A helical methionine, flexible and oily, is the landmark of this site on the NAC-A/B domain of the nascent polypeptide-associated complex protein from Thermoplasma acidophilum.

Target sequence: RMNSREMRRLMAQMGIKSTEMDDVTKVIFKGKTKDYVIDNAQVTMIEAQGVKTFQVVGTMREVPKEPEE

Starting minibinder: MLRVEYDKDEQSIKVYAPDGSVVQQVERLGDGVYRFRSYEERDDGEYELVEEKESKGISAKRIEDLARLLKLQVENGKSQNYLRDVISLVMQ

Structure prediction before any mutation:
């Protein structure tokens, strides 16, 4: 099994950063007509050259949009 | 398990799904110019092109390093979508 340290070193050499966002426990996608919620989400951010992408893993549920008061 | 093939002579990379289908491909189009294609399996079992882009100013060394990185990522259990995002970021 390859050492994850070598993977991280090569990623850094290539200008790629991968971050586990462990303090994120829920992801909400705010839609036009409804919202989508992923509870207990596992979130990984991958970035290079100022661009960020996110991997979000979990079970998604749809919810009606709540009115703002 | 995902499998990564690197062809040094062609300066090309292929990523195979466990069923043997190509799901990501990096091809050399010219000096420093590469094309990235990504595929996803449809409900009928056919693979559909879902991302395609070309990038300029990429050295052969960077492609070789990318291939090495992808192999390490497979060994560390990274998903197909994770690999796709890494390639896409390199090819931006």
């Amino acid at each position: 099994r390859m050492n994850s340290r070598e993977m991280r070193r090569l990623m850094a050499q290539m200008g790629i950063k991968s971050t586990e966002m462990d303090d994120v426990t829920k992801v909400i996608f705010k839609g036009k007509t409804k919202d989508y919620v992923i509870d207990n989400a596992q979130v990984t951010m991958i970035e290079a050259q100022g661009v960020k992408t996110f991997q979000v893993v979990g079970t998604m549920r749809e919810v009606p949009k709540e009115p703002e008061e | 398990m995902l499998r990564v093939e690197y062809d040094k002579d062609e300066q090309s990379i292929k990523v195979y799904a466990p069923d043997g289908s190509v799901v990501q491909q990096v091809e050399r189009l010219g000096d420093g110019v590469y094309r990235f294609r990504s595929y996803e399996e449809r409900d009928d079992g056919e693979y559909e092109l879902v991302e395609e882009k070309e990038s300029k100013g990429i050295s052969a060394k960077r492609i070789e390093d990318l291939a090495r990185l992808l192999k390490l990522q497979v060994e560390n259990g990274k998903s197909q979508n994770y690999l796709r995002d890494v390639i896409s970021l390199v090819m931006q």

That methionine is the target's M14. The binder's first helix lies against it and the target's M7, L10 and M11, while the second crosses target strands carrying I46, T53 and Q55. All structures and effects here come from computation, not experiment. Every swap is in the binder, and each mutant is compared with the template, the best design so far.

Q: Binder Y82 hydrogen-bonds to target S18 and touches I46, while binder L89 rests on I46, E47, A48, V51 and T53. What follows from Y to H at position 82 with L to G at position 89?

A: Predicted affinity decreases sharply, and no reliable complex emerges. Glycine probably leaves a hole against the strands, though histidine may share the blame.

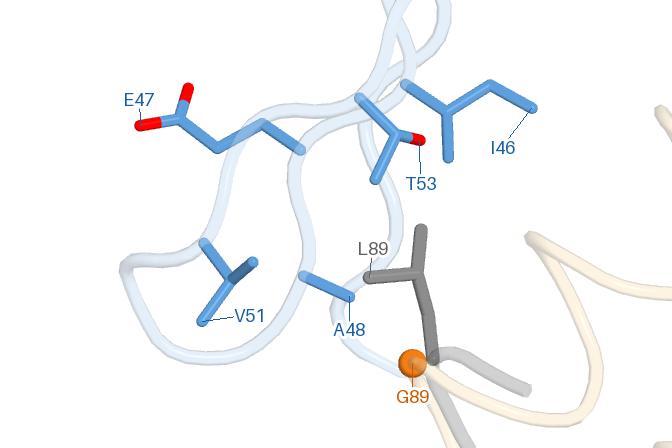
L to G at position 89 beside target I46, A48, V51 and T53, with the old side chain gray, the new residue orange and the target blue. Only one of the repeated predictions is pictured each time, with dashes for its possible hydrogen bonds; the discussion ignores those that don't recur across predictions.

Q: What about Y to W at position 82 alone, replacing the partner of target S18 and I46?

A: The predicted effect is negative. Tryptophan keeps both partners and adds target M11, but binder V90 and Q92 lose contacts, so the larger ring may shift the helix.

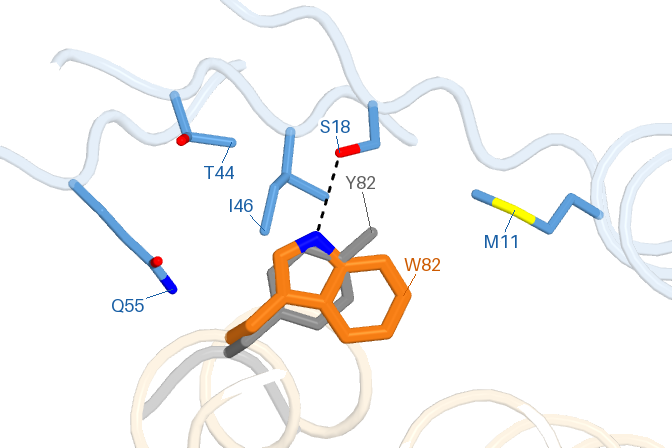
Y to W at position 82, with target M11, S18 and I46.

Q: Binder D65 leans on target L10 and M14. Does reversing its charge, D to K at position 65, matter?

A: The swap is predicted to be tolerated, with little change. Lysine touches the same residues, suggesting that charge counts for little here.

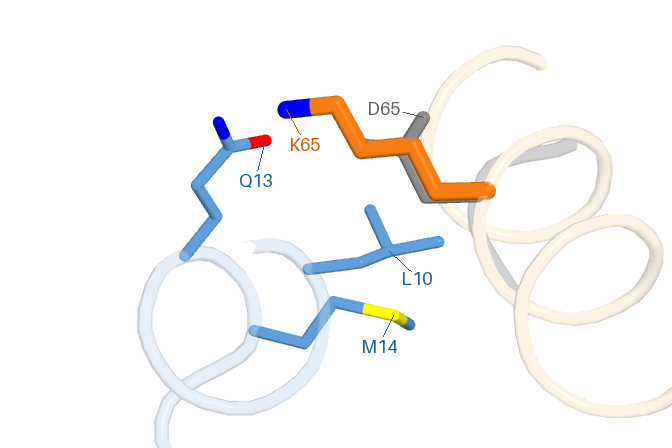
D to K at position 65, with target L10, Q13 and M14.

Q: Binder N81, in the second helix, makes a backbone hydrogen bond to target Q55. How does N to S at position 81 fare?

A: Predicted affinity increases, and this mutant becomes the template. Serine keeps that bond and adds another to Q55, while binder D85 gains one to target T53. The short hydroxyl side chain seems to suit this polar patch.

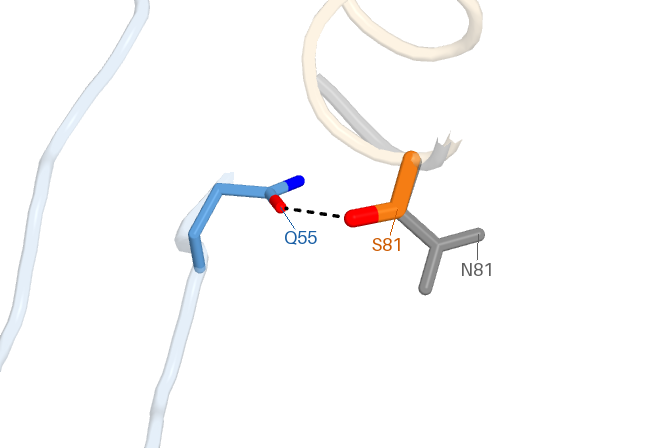
N to S at position 81, with target Q55.

Q: Binder L69 nestles among target L10, M11 and M14, and binder D85 bonds to T53 and Q55. What of L to M at position 69 with D to Q at position 85?

A: This mutant is inferior by the score. Methionine additionally reaches target I16, while glutamine trades aspartate's bonds for one to the backbone of target F54. Either swap could disturb the fit.

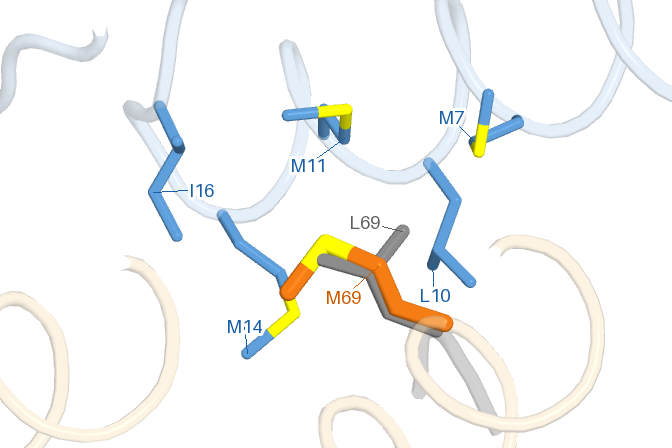
L to M at position 69, with target L10, M11, M14 and I16.

Q: Binder Q73 touches target M7, and binder Y82 meets S18 and I46. What happens with Q to L at position 73 and Y to W at position 82?

A: The pair is predicted to be advantageous and joins S81 in the template. Leucine offers M7 a nonpolar partner, and tryptophan touches target M11, I46 and Q55, with a backbone bond to Q55. Since W82 did poorly earlier, L73 may supply the gain, or the ring may sit better alongside L73 or S81.

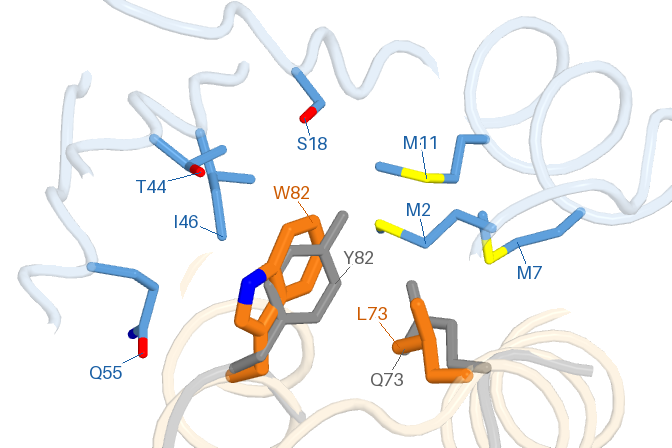
Y to W at position 82 and Q to L at position 73, with target M7, M11, I46 and Q55.

Q: Binder K61 only grazes target Q13, whereas binder L89 covers the strands around I46. How do K to H at position 61 and L to N at position 89 fare?

A: The predicted effect is strongly negative. Histidine stays marginal, and asparagine retains only target A48. A small polar group probably cannot replace leucine on this oily surface.

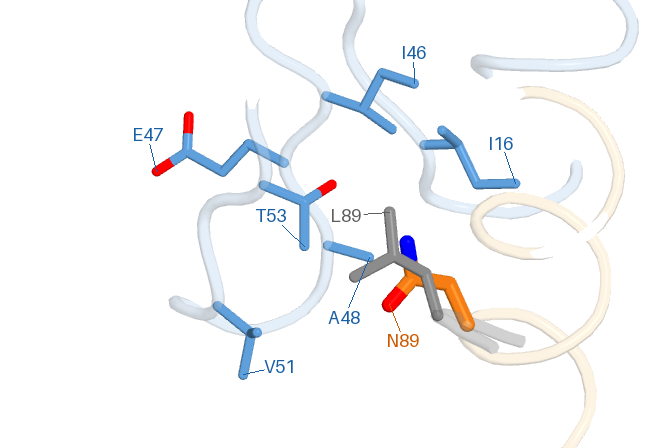
L to N at position 89, with target I46, A48, V51 and T53.

Q: Binder L69 meets target L10, M11 and M14, while terminal Q92 touches target V51 and bonds to the A48 backbone. What about L to H at position 69 with Q to R at position 92?

A: They are predicted to be severely damaging, leaving no trustworthy binding pose. A polar ring among oily side chains is a plausible cause, although arginine is not tested separately.

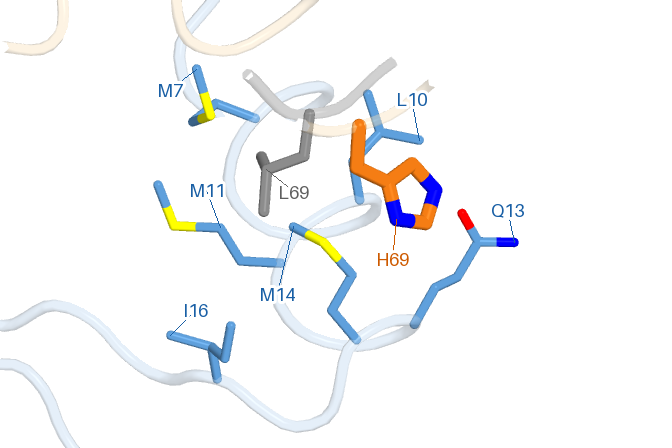
L to H at position 69, with target L10, M11 and M14.

Q: Binder D85 bonds to target T53 and Q55, a turn from L89 on the same strands. What comes of D to Y at position 85 with L to G at position 89?

A: Predicted affinity decreases steeply, and the model cannot place the binder confidently. Both mutants containing G89 behave this way, which points toward the missing leucine without proving it.

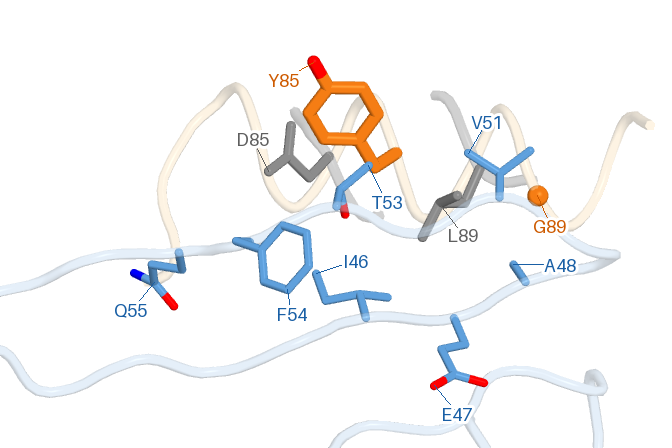
L to G at position 89 and D to Y at position 85, with target I46, V51, T53 and Q55.

Q: Binder N76 touches target S4 and M7. What does N to Y at position 76 do?

A: By the score, the mutant is inferior. Tyrosine keeps both partners, so the contacts leave the decline unexplained.

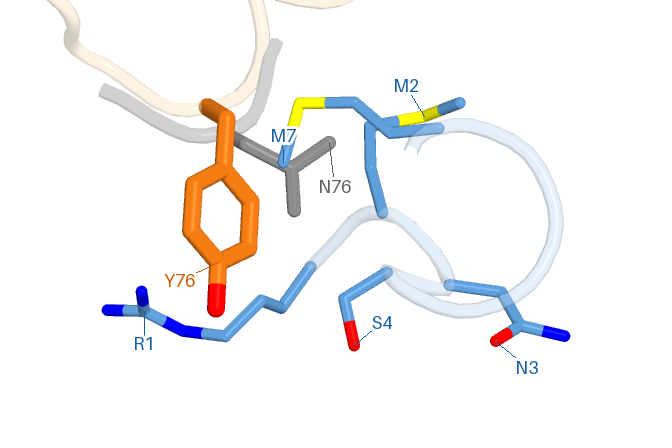
N to Y at position 76, with target S4 and M7.

Q: Binder D65 lies on target L10 and M14, and binder L89 on the patch around I46 and V51. How about D to Y at position 65 with L to K at position 89?

A: The combination is predicted to be damaging. Tyrosine adds target Q13, while lysine keeps I46, E47 and A48, bonds to T53 and loses V51. Its long carbon chain may partly imitate leucine, but the two swaps cannot be separated.

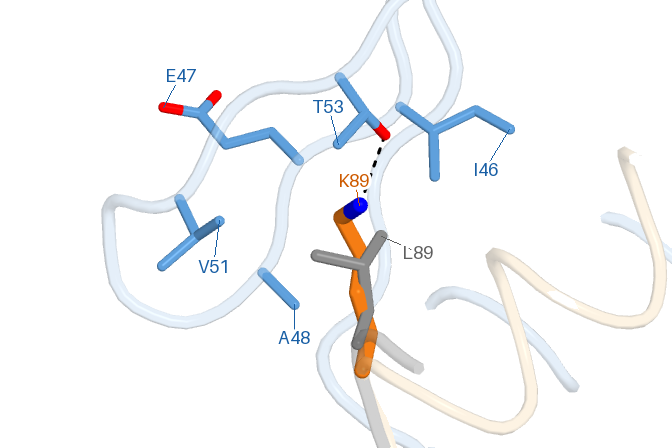
L to K at position 89, with target I46, E47, A48, V51 and T53.

Q: Binder G32, in a loop, has no stable target contact, while binder D85 bonds to target T53 and Q55. What follows from G to Y at position 32 with D to S at position 85?

A: The predicted effect is roughly neutral, and the template stays. Tyrosine finds no lasting partner, and serine holds Q55 but releases T53.

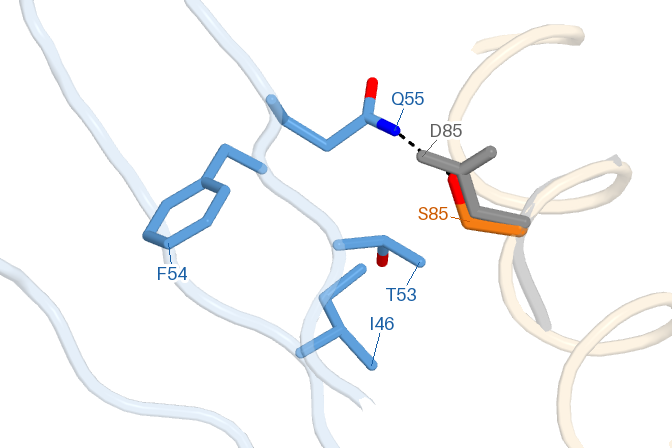
D to S at position 85, with target T53 and Q55.

Q: And D to S at position 85 alone, replacing that same partner of target T53 and Q55?

A: Predicted affinity is essentially unchanged. Serine again bonds only to Q55, suggesting that aspartate's charge and its T53 bond are dispensable, and that Y32 contributes little.

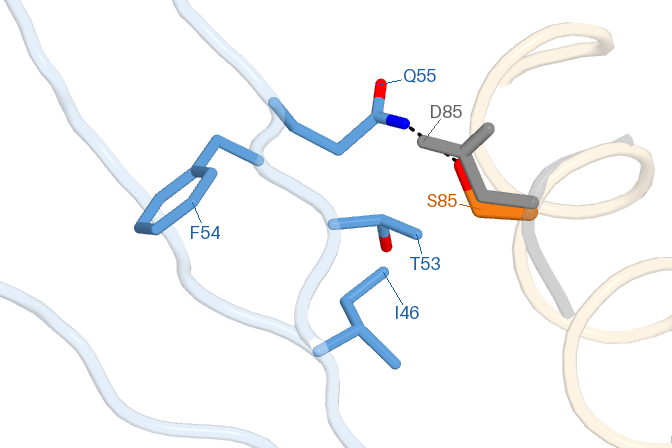
D to S at position 85 alone, with target T53 and Q55.

Q: Binder K78, in a loop, now has no consistent contact, while binder S81 bonds to target Q55. What of K to M at position 78 with S to A at position 81?

A: This mutant is far inferior by the score. Methionine reaches target M7, but alanine keeps only the backbone bond to Q55. Losing the hydroxyl plausibly hurts, as might making the loop oilier.

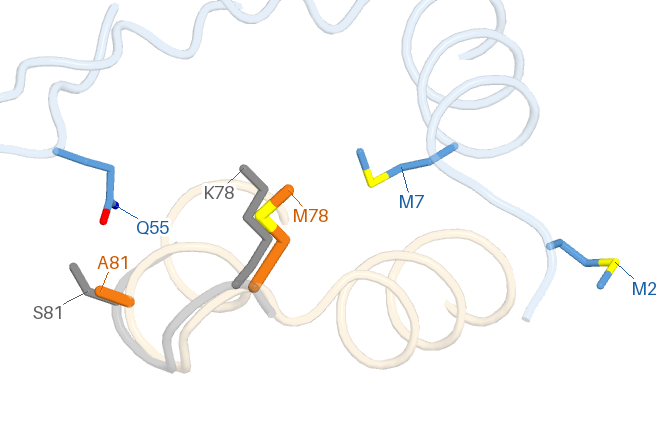
S to A at position 81 and K to M at position 78, with target M7 and Q55.

Q: Binder R68 forms a salt bridge with target E6 and touches L10, and binder D85 bonds to T53 and Q55. How do R to Q at position 68 and D to E at position 85 fare?

A: Predicted affinity decreases. Glutamine keeps L10 without the salt bridge, and glutamate touches T53 but makes neither bond, perhaps because it is too long. Either loss could be responsible.

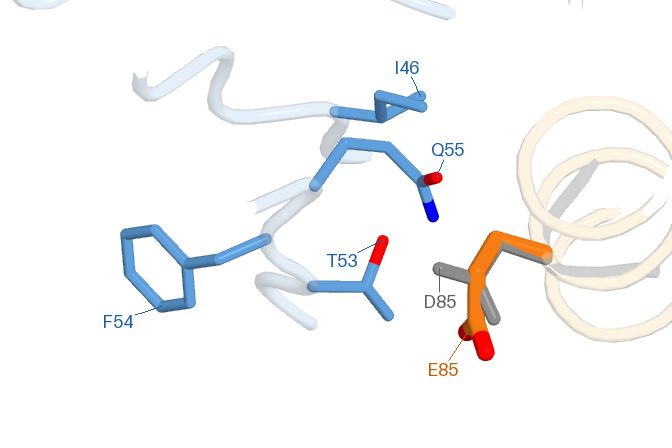
D to E at position 85, with target T53 and Q55.

Q: Again binder R68 pairs with target E6, and binder K78 lacks a steady partner. What happens with R to K at position 68 and K to I at position 78?

A: The predicted effect is severely negative, with no dependable complex. Lysine may not reproduce arginine's geometry, or isoleucine may upset the loop. Both mutants that make position 78 oily fare very poorly, though each carries another swap.

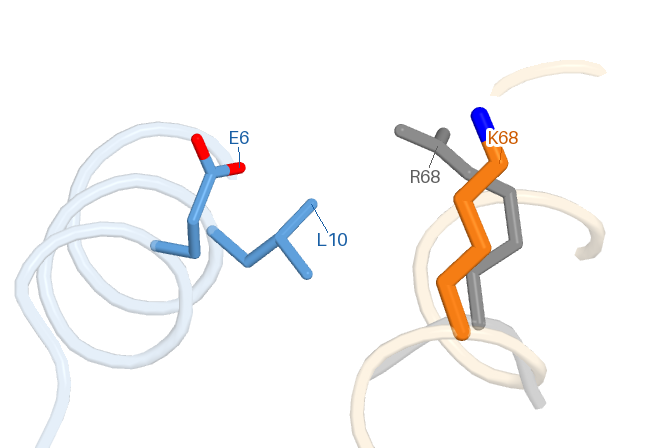
R to K at position 68, with target E6 and L10.

Q: Binder L69 sits against target L10, M11 and M14. What is the effect of L to G at position 69?

A: It is predicted to be highly damaging. Glycine merely brushes L10 and loses both methionines. This lone swap suggests that leucine fills an important hydrophobic space, though glycine may also weaken the helix.

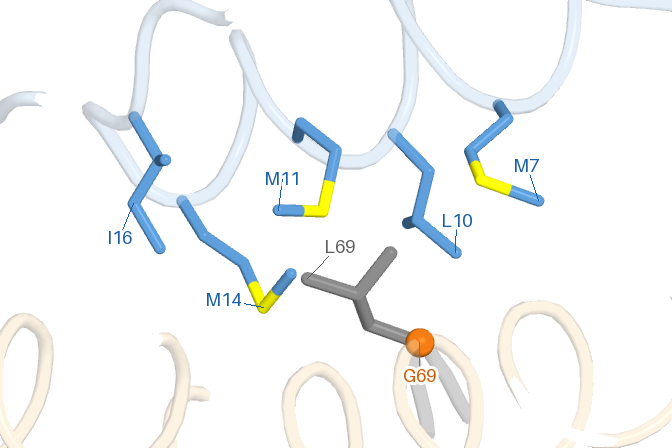
L to G at position 69, with target L10, M11 and M14.

The best design carries N to S at position 81, Q to L at position 73 and Y to W at position 82. It is far superior to the start by the score, with a confidently modelled interface.

Final minibinder: MLRVEYDKDEQSIKVYAPDGSVVQQVERLGDGVYRFRSYEERDDGEYELVEEKESKGISAKRIEDLARLLKLLVENGKSQSWLRDVISLVMQ

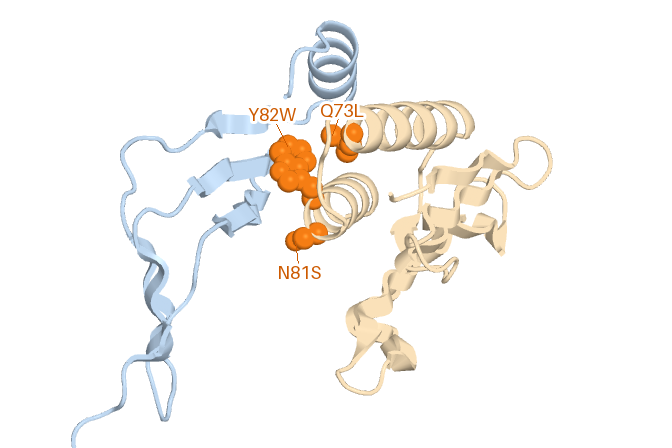
The whole final complex, with the target pale blue, the binder pale orange and side chains that differ from the start as orange spheres.

For this target, the predictions favor two hydrophobic anchors: binder L69 against target L10, M11 and M14, and binder L89 against I46, A48 and V51, although position 89 is only ever changed alongside another. They favor serine at binder position 81 and a short polar residue, aspartate or serine, at 85, both bonding to target Q55. Binder L73 on target M7 and W82 between M11 and I46 are favored together, and binder R68 is worth keeping opposite target E6. Position 65 accepts either charge.

The predictions argue against glycine or polar residues at the anchors and tyrosine at binder position 76. Less certainly, since the evidence comes from paired swaps, they discourage longer side chains at 85 and oily ones at 78.